The site on the group 4 capsule protein B homolog from Thalassovita posed a mixed chemical problem: aromatic rings lay among charged and amide side chains, spread over strands and loops, so a binder had to cover nonpolar surface without stranding polar groups. All structures and binding outcomes described here were computed rather than measured.

Target sequence: MIRGLSLVFCAAIGLAGCGTLYETGSATGESNDGFANRLLGRGKDAGPQQVDVQKILTETTGPLAILSQEQTQVTILLRKIAQNGGHSTYVSDDGQSLSFRRGIITATRGGGNDLMATEMESSVALISSKREGKSNRRMHYLNGEGERFSLSFDCEVLRGKREPFVSGLISTTTQLMVEQCRSDQYEFANTYLISSDGQVLGSRQWINPQVGSVVFQMIRR

Starting binder, a 66-residue minibinder: NKEVKKIRKEFKKIMKQFFAIKDEILKFLLENPGSEEGLQALADIEKAMRDLQKIPFEFEQKYPGQ

In silico complex, binder last:
């Protein structure tokens, strides 16, 4: 990747990613109209989306997140069910799960076309420490006959601007990190909004060409 | 299978051309930041690449090989 071209690409990805995440609000009085409308597939000023988020926050306890599939706008609520060091697992009511390492998706289950496992230690190291550099990934999948296949990527991690993050009960400043990955047949870019204490509060992460990218956004820590 | 390997090789060639086009658009934007034509071209090429990437992924699902 050419450094000057990466800066332009990083800025473009950052603006699009920040715009998507910025349109979300919080229960503290910030507007939820943009995020809620995209998540629920409704117009910007539709009131029921705001009530649904507030109802969920009122009726439940513990860490909560919203996951949306970028291509379909399908949105699900996730609850954290496990934390072991830097590894965490979130599940939905319909049995989908996501596994994370320091906020980076390692695996999905139950959504179809799942990411089975990911080797990404160099990306985790750079992103979690908010450092720029080169990294690599190997991502594993199963086909319909249960046979494993893998995709390998060369990546560059770039540091963007600090950005406000307002989502559900959360209102704080985050550091944007961008992970741009390319192979001979595929490319993607991921974005991560990382709090001062190192938690990924929001992200846009690619799963595979069929699923596309998913947007993870915490609403309660 | 020779036919599957040939098809995979063609996908690599196609994607390489799209990478080159995207890199040229990014070079243009570096020299012309904020160009609406450049930003639209970037959005168009990125959408096309996302759609095209589904094809080789489907081949890996049907004809696994590395």
């Amino acid at each position: 990747m050419i450094r000057g071209l990466s800066l332009v690409f990083c800025a473009a990805i950052g603006l699009a990613g920040c715009g998507t995440l910025y349109e979300t609000g919080s229960a503290t009085g910030e507007s939820n109209d943009g995020f809620a409308n995209r998540l629920l597939g409704r117009g910007k000023d539709a009131g029921p989306q705001q009530v649904d988020v507030q109802k969920i926050l009122t009726e439940t306890t513990g860490p909560l997140a919203i996951l949306s599939q970028e291509q379909t706008q399908v949105t699900i609520l996730l609850r954290k069910i496990a934390q072991n060091g830097g590894h965490s697992t979130y599940v939905s009511d319909d049995g989908q799960s996501l596994s994370f390492r320091r906020g980076i998706i390692t695996a999905t289950r139950g959504g179809g076309n799942d990411l089975m496992a990911t080797e990404m230690e160099s990306s985790v190291a750079l992103i979690s420490s908010k450092r720029e550099g080169k990294s690599n990934r190997r991502m594993h999948y199963l086909n319909g006959e249960g046979e494993r296949f893998s995709l390998s990527f060369d990546c560059e991690v770039l540091r963007g601007k600090r950005e406000p993050f307002v989502s559900g009960l959360i209102s704080t400043t985050t550091q944007l990190m961008v992970e741009q990955c390319r192979s001979d047949q595929y490319e993607f870019a991921n974005t991560y909004l990382i709090s001062s204490d190192g938690q990924v509060l929001g992200s846009r992460q690619w799963i595979n060409p069929q699923v596309g990218s998913v947007v993870f956004q915490m609403i309660r820590r | 299978n020779k036919e599957v390997k040939k098809i995979r090789k063609e996908f690599k060639k196609i994607m390489k051309q799209f990478f080159a086009i995207k890199d040229e658009i990014l070079k243009f934007l570096l020299e012309n930041p904020g160009s609406e034509e450049g930003l639209q071209a970037l959005a168009d090429i990125e959408k096309a690449m996302r759609d095209l990437q589904k094809i080789p992924f489907e081949f890996e699902q049907k004809y696994p090989g590395q």

At the start, the binder's first helix faced target residues R182, D184, Q185 and E187, and reached the target's N-terminal segment. Its second helix lay against the target's F149, Y186, P209 and Q210.

The first mutant carried K27A, and its predicted affinity increased relative to the starting sequence. In the first helix, K27 had made no lasting contact, while A27 only grazed target F9 in a shifted pose. So faint a contact hardly explained the gain, though removing a long, charged side chain may have let the helix settle differently. This mutant became the parent sequence.

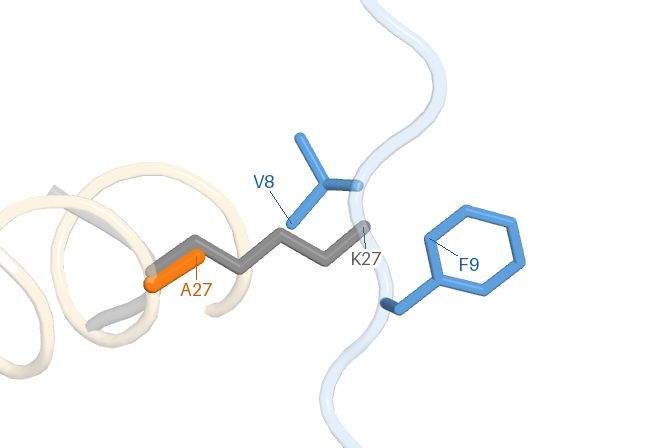
K27A near target V8 and F9, with the old binder overlaid on the new pose; in close-ups the old side chain is gray, the new one orange and the target blue. The close-ups each come from a single predicted structure, whose polar contacts are dashed; the discussion ignores those that don't recur across predictions.

After L39F+Q53Y, the binder was predicted to bind far more loosely, and the parent sequence stayed. In the second helix, Q53 had rested on target Y186 and P209 and hydrogen-bonded to the E187 backbone. Y53 lay against Q185 and E187 without that bond, while F39 brushed target F9, where L39 had no steady partner. The pose moved, and binder Q61 lost its hydrogen bond to target N113. The displaced glutamine was the likelier cause, although the pair could not establish that.

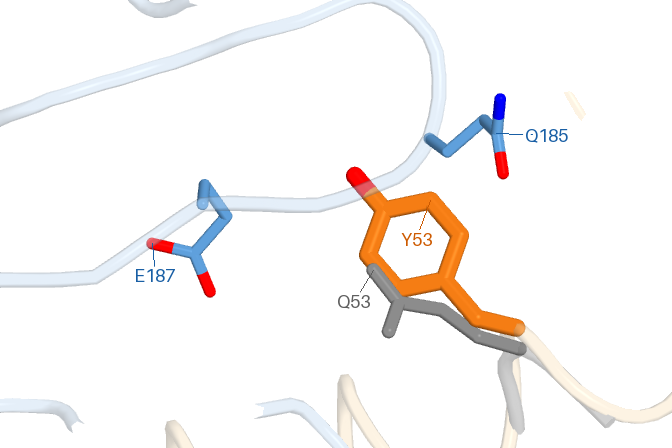
Q53Y with target Q185 and E187, the old binder overlaid on the new pose.

R8N+D23E lowered the modelled affinity and was dropped. Binder position 8 skimmed target Q185 with either side chain, and E23 kept the salt bridge that D23 made to target R182. Elsewhere, binder Q53 lost its bond to the target's E187 backbone. The longer glutamate may have nudged the helices, but the mutations were not separated.

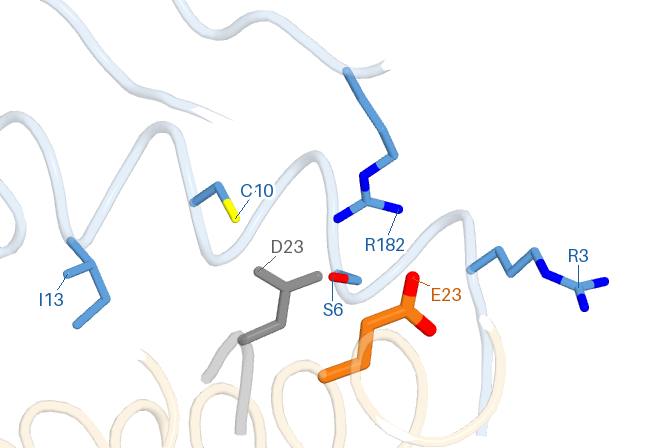
D23E with target R182 and nearby R3, S6, C10 and I13.

P56Q+Q61L appeared beneficial to predicted binding. In the second helix, P56 had lain against target Y186 with a hydrogen bond through its own backbone. Q56 touched both Q185 and Y186 and bonded to the Q185 backbone, something a proline side chain cannot do. L61 gave up Q61's hydrogen bonds to target N113 and N143, stayed on F149 and formed a backbone-to-backbone bond with G144. As the pose shifted, binder K54 gained a backbone hydrogen bond to target Q210, and binder F57 left target L151. Both mutations entered the parent sequence, with the credit undivided.

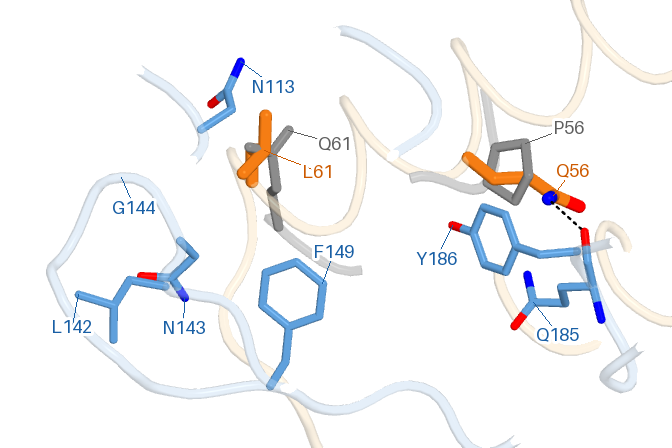
P56Q+Q61L among target N113, L142, N143, G144, F149, Q185 and Y186.

With Q53V, computed affinity fell steeply relative to the parent sequence, which was retained. No reliable pose emerged. Short, branched valine has no amide to bond with the target's E187 backbone, and probably could not fill the space by Y186 and P209. Together with the tyrosine mutant, this suggested that both the shape and the polarity of glutamine mattered.

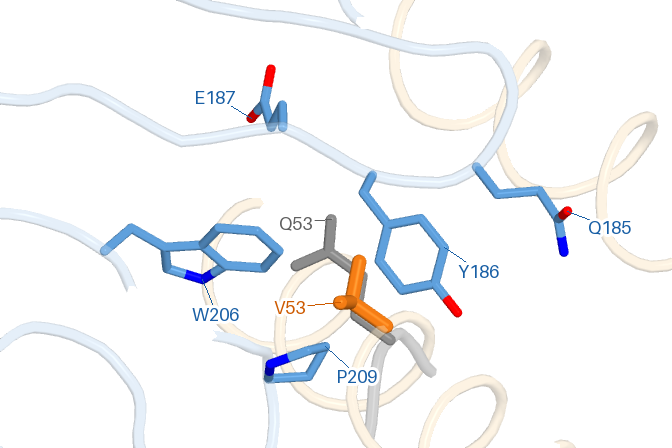
Q53V overlaid on the earlier pose, beside target Q185, Y186, E187, W206 and P209.

Mutant L30I+L42T had decreased predicted affinity and was set aside. L30 in the first helix had leaned on target F9, and L42 in the second on target I13. Neither replacement held a steady contact. Both branch close to the backbone and suit helices less well than leucine, which may have compounded the loss of nonpolar packing.

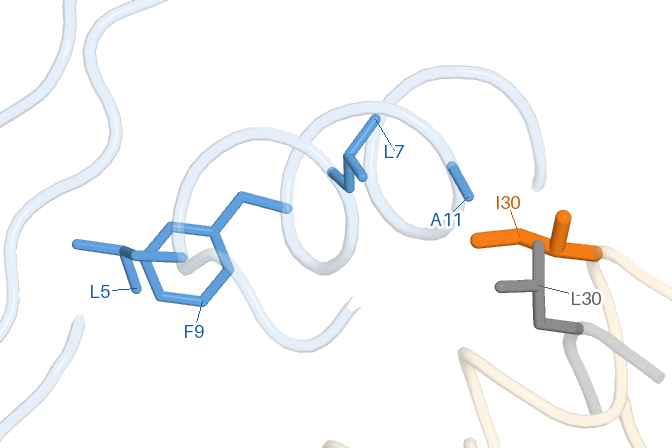
L30I near target L5, L7, F9 and A11.

After Q56M, the binder was expected to bind more loosely, so glutamine stayed. Methionine still covered target Q185 and Y186 but could not hydrogen-bond to the Q185 backbone. Binder Q53 also lost its bond to the target's E187 backbone, and binder K22 its packing on E187. This single mutation suggested that the amide at 56 helped hold its neighbors in register, which packing alone did not.

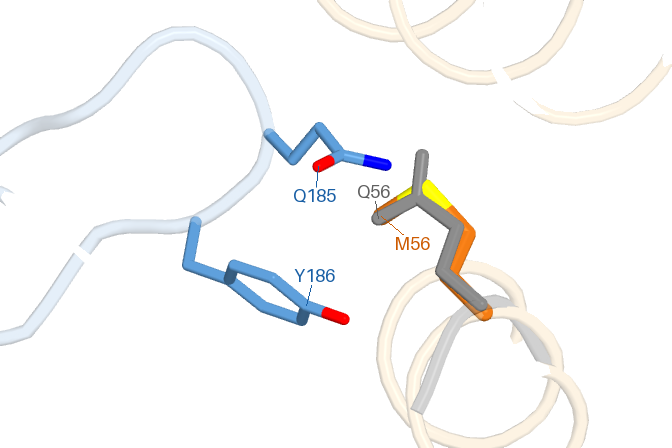
Q56M against target Q185 and Y186.

L29F+F57R sharply reduced the modelled affinity and was discarded. F57 in the second helix had nestled among target Y141, F149, Y186, N208, P209 and Q210, whereas R57 touched only Y186. The binder adopted a different pose, with position 29 moving from target F9 to L176 and T191. A charged side chain was plausibly a poor occupant of this ring-lined hollow, though L29F may have contributed.

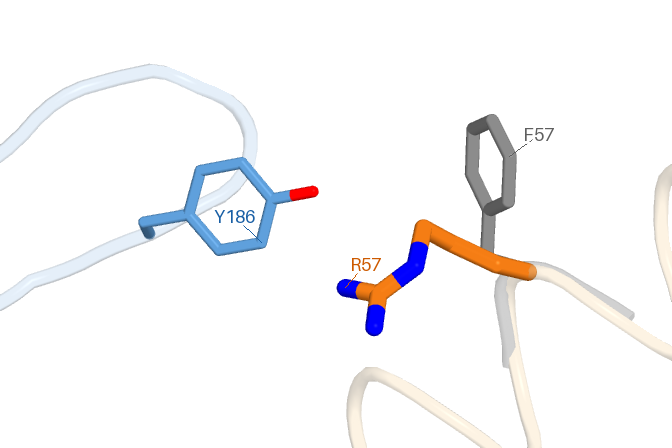
F57R beside target Y186, the old binder overlaid on the new pose.

K12Y appeared highly detrimental to predicted binding, and the parent sequence stood. K12 in the first helix had lain along target D184 and Q185, forming a salt bridge with D184. The mutant gave no trustworthy pose. Tyrosine is bulky and neutral, so the missing charge pair was a likely cause.

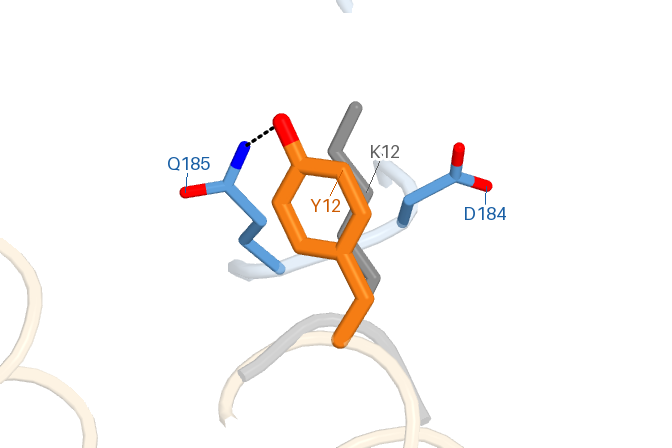
K12Y with target D184 and Q185.

For L30A+P64A, computed affinity was raised relative to the parent sequence. The pose shifted, with binder position 30 trading target F9 for C10, and position 64, in the binder's terminal loop, trading target E147 for F149. Binder L61 lost its backbone bond to target G144, evidently a dispensable one. Smaller side chains may have allowed a closer fit, but neither was tested alone. The pair was carried into the parent sequence.

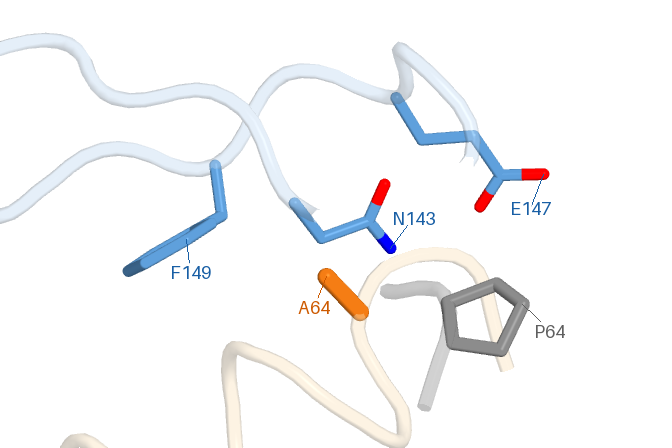
P64A near target N143, E147 and F149.

Mutant L26F+F57D showed a large decrease in predicted affinity and was not kept. Binder L26 had packed against target F9, and F57 had still filled its hollow, but no dependable pose remained. Aspartate is short and costly to remove from water. Both charged replacements of F57 thus fared badly, although each came with a second mutation.

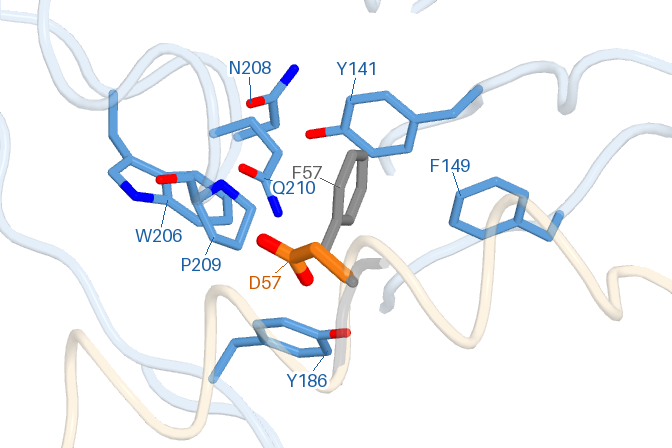
F57D overlaid on the earlier pose, among target Y141, F149, Y186, W206, N208, P209 and Q210.

After L42I+A64L, the binder was predicted to bind more loosely, leaving the parent sequence unchanged. Neither residue at binder position 42 touched the target steadily, and L64 sat on target F149 as A64 had. The pose shifted, and binder F57 even gained packing on target Y186. These contacts did not explain the decline.

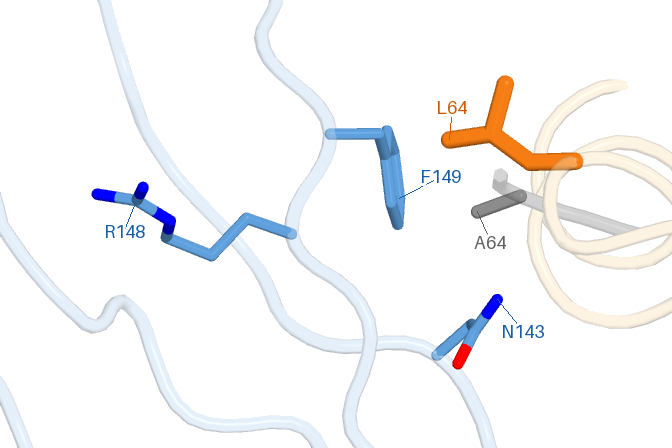
A64L near target N143, R148 and F149.

D23N lowered the expected affinity, and aspartate was retained. The salt bridge to target R182 dwindled to a glancing touch, the pose moved, and binder K22 no longer packed on target E187. Asparagine is nearly the same size but neutral, which implicated the charge. The earlier glutamate mutant hinted that length mattered too.

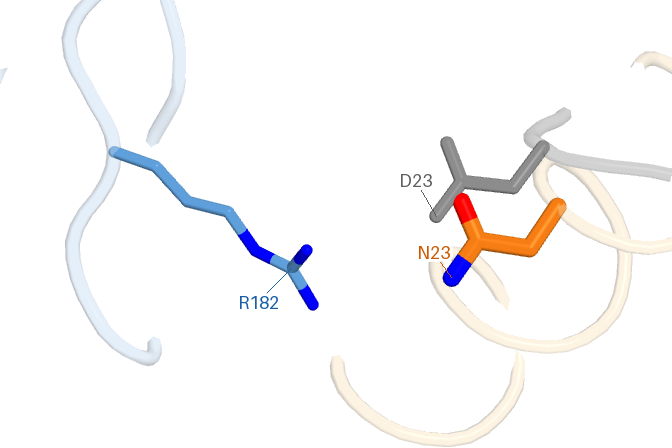
D23N facing target R182.

I21V+S35D appeared inconsequential for predicted binding and was not adopted. Binder positions 21, in the first helix, and 35, in the connecting loop, made no persistent target contact before or after, consistent with the flat result despite a shift in pose.

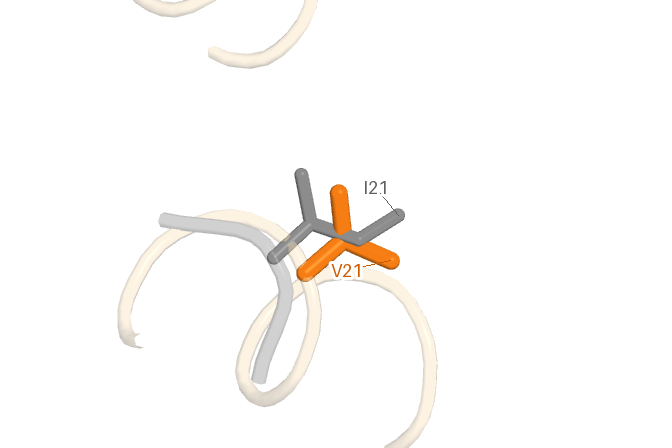
I21V, with no target residue close enough to be drawn.

With E24A, computed affinity was neither appreciably raised nor lowered, and the parent sequence stayed. E24 in the first helix had only brushed target L5, and alanine lost that touch as the pose shifted. The contact probably contributed little.

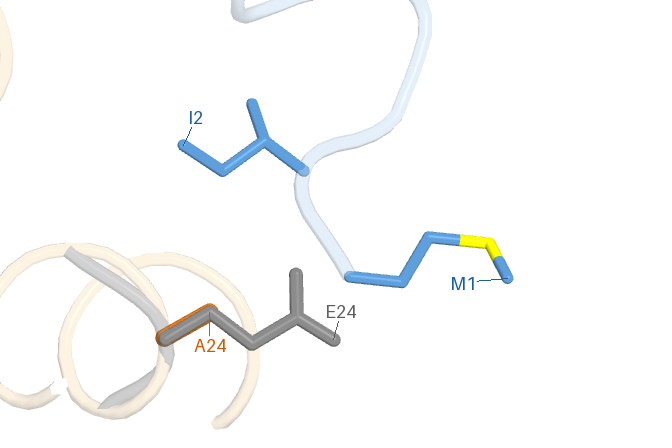
E24A near target M1 and I2, the old binder overlaid on the new pose.

Mutant F28Y+K54L roughly matched the parent sequence in predicted affinity and was not taken forward. Y28 lost F28's faint contacts with target L5 and S6. L54 packed on target P209 and Q210 without K54's backbone hydrogen bond to Q210, and binder L61 reached target N113 in the shifted pose. New packing may have offset the lost bond.

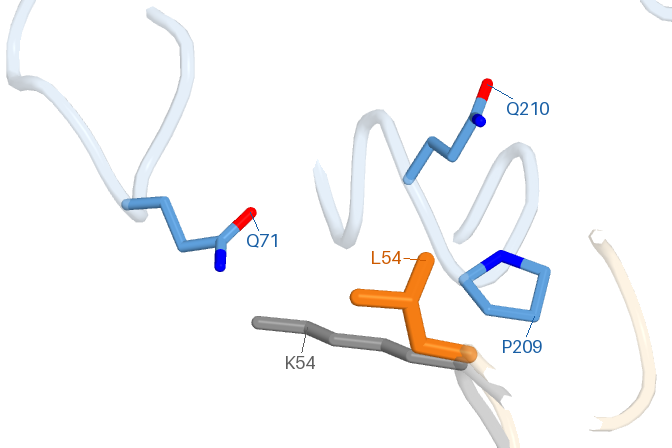
K54L with target Q71, P209 and Q210.

The best design carried K27A+L30A+P56Q+Q61L+P64A. It was predicted to bind far better than the starting sequence, with a confidently modelled interface.

Final sequence: NKEVKKIRKEFKKIMKQFFAIKDEILAFLAENPGSEEGLQALADIEKAMRDLQKIQFEFELKYAGQ

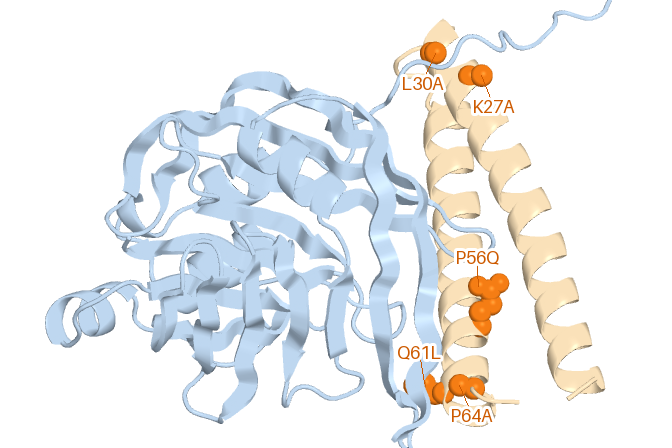
The final complex, with the target pale blue, the binder pale orange and side chains that differ from the start as orange spheres.

The predictions favored a binder that paired charges along its first helix: K12 with target D184 and D23 with target R182, alongside the untested salt bridge from K22 to target E187. On the second helix they favored glutamines at 53 and 56, bonding to the target backbone at E187 and Q185, and phenylalanine at 57 among target Y141, F149 and P209. Alanine at binder position 27 helped, while leucine at 61 and alanines at 30 and 64 were supported only as members of pairs. Binder positions 21, 24, 28, 35 and 54 seemed tolerant of the replacements tried. The predictions disfavored neutralizing binder K12 or D23, removing either glutamine's amide and, on the evidence of paired mutations, placing a charge at 57.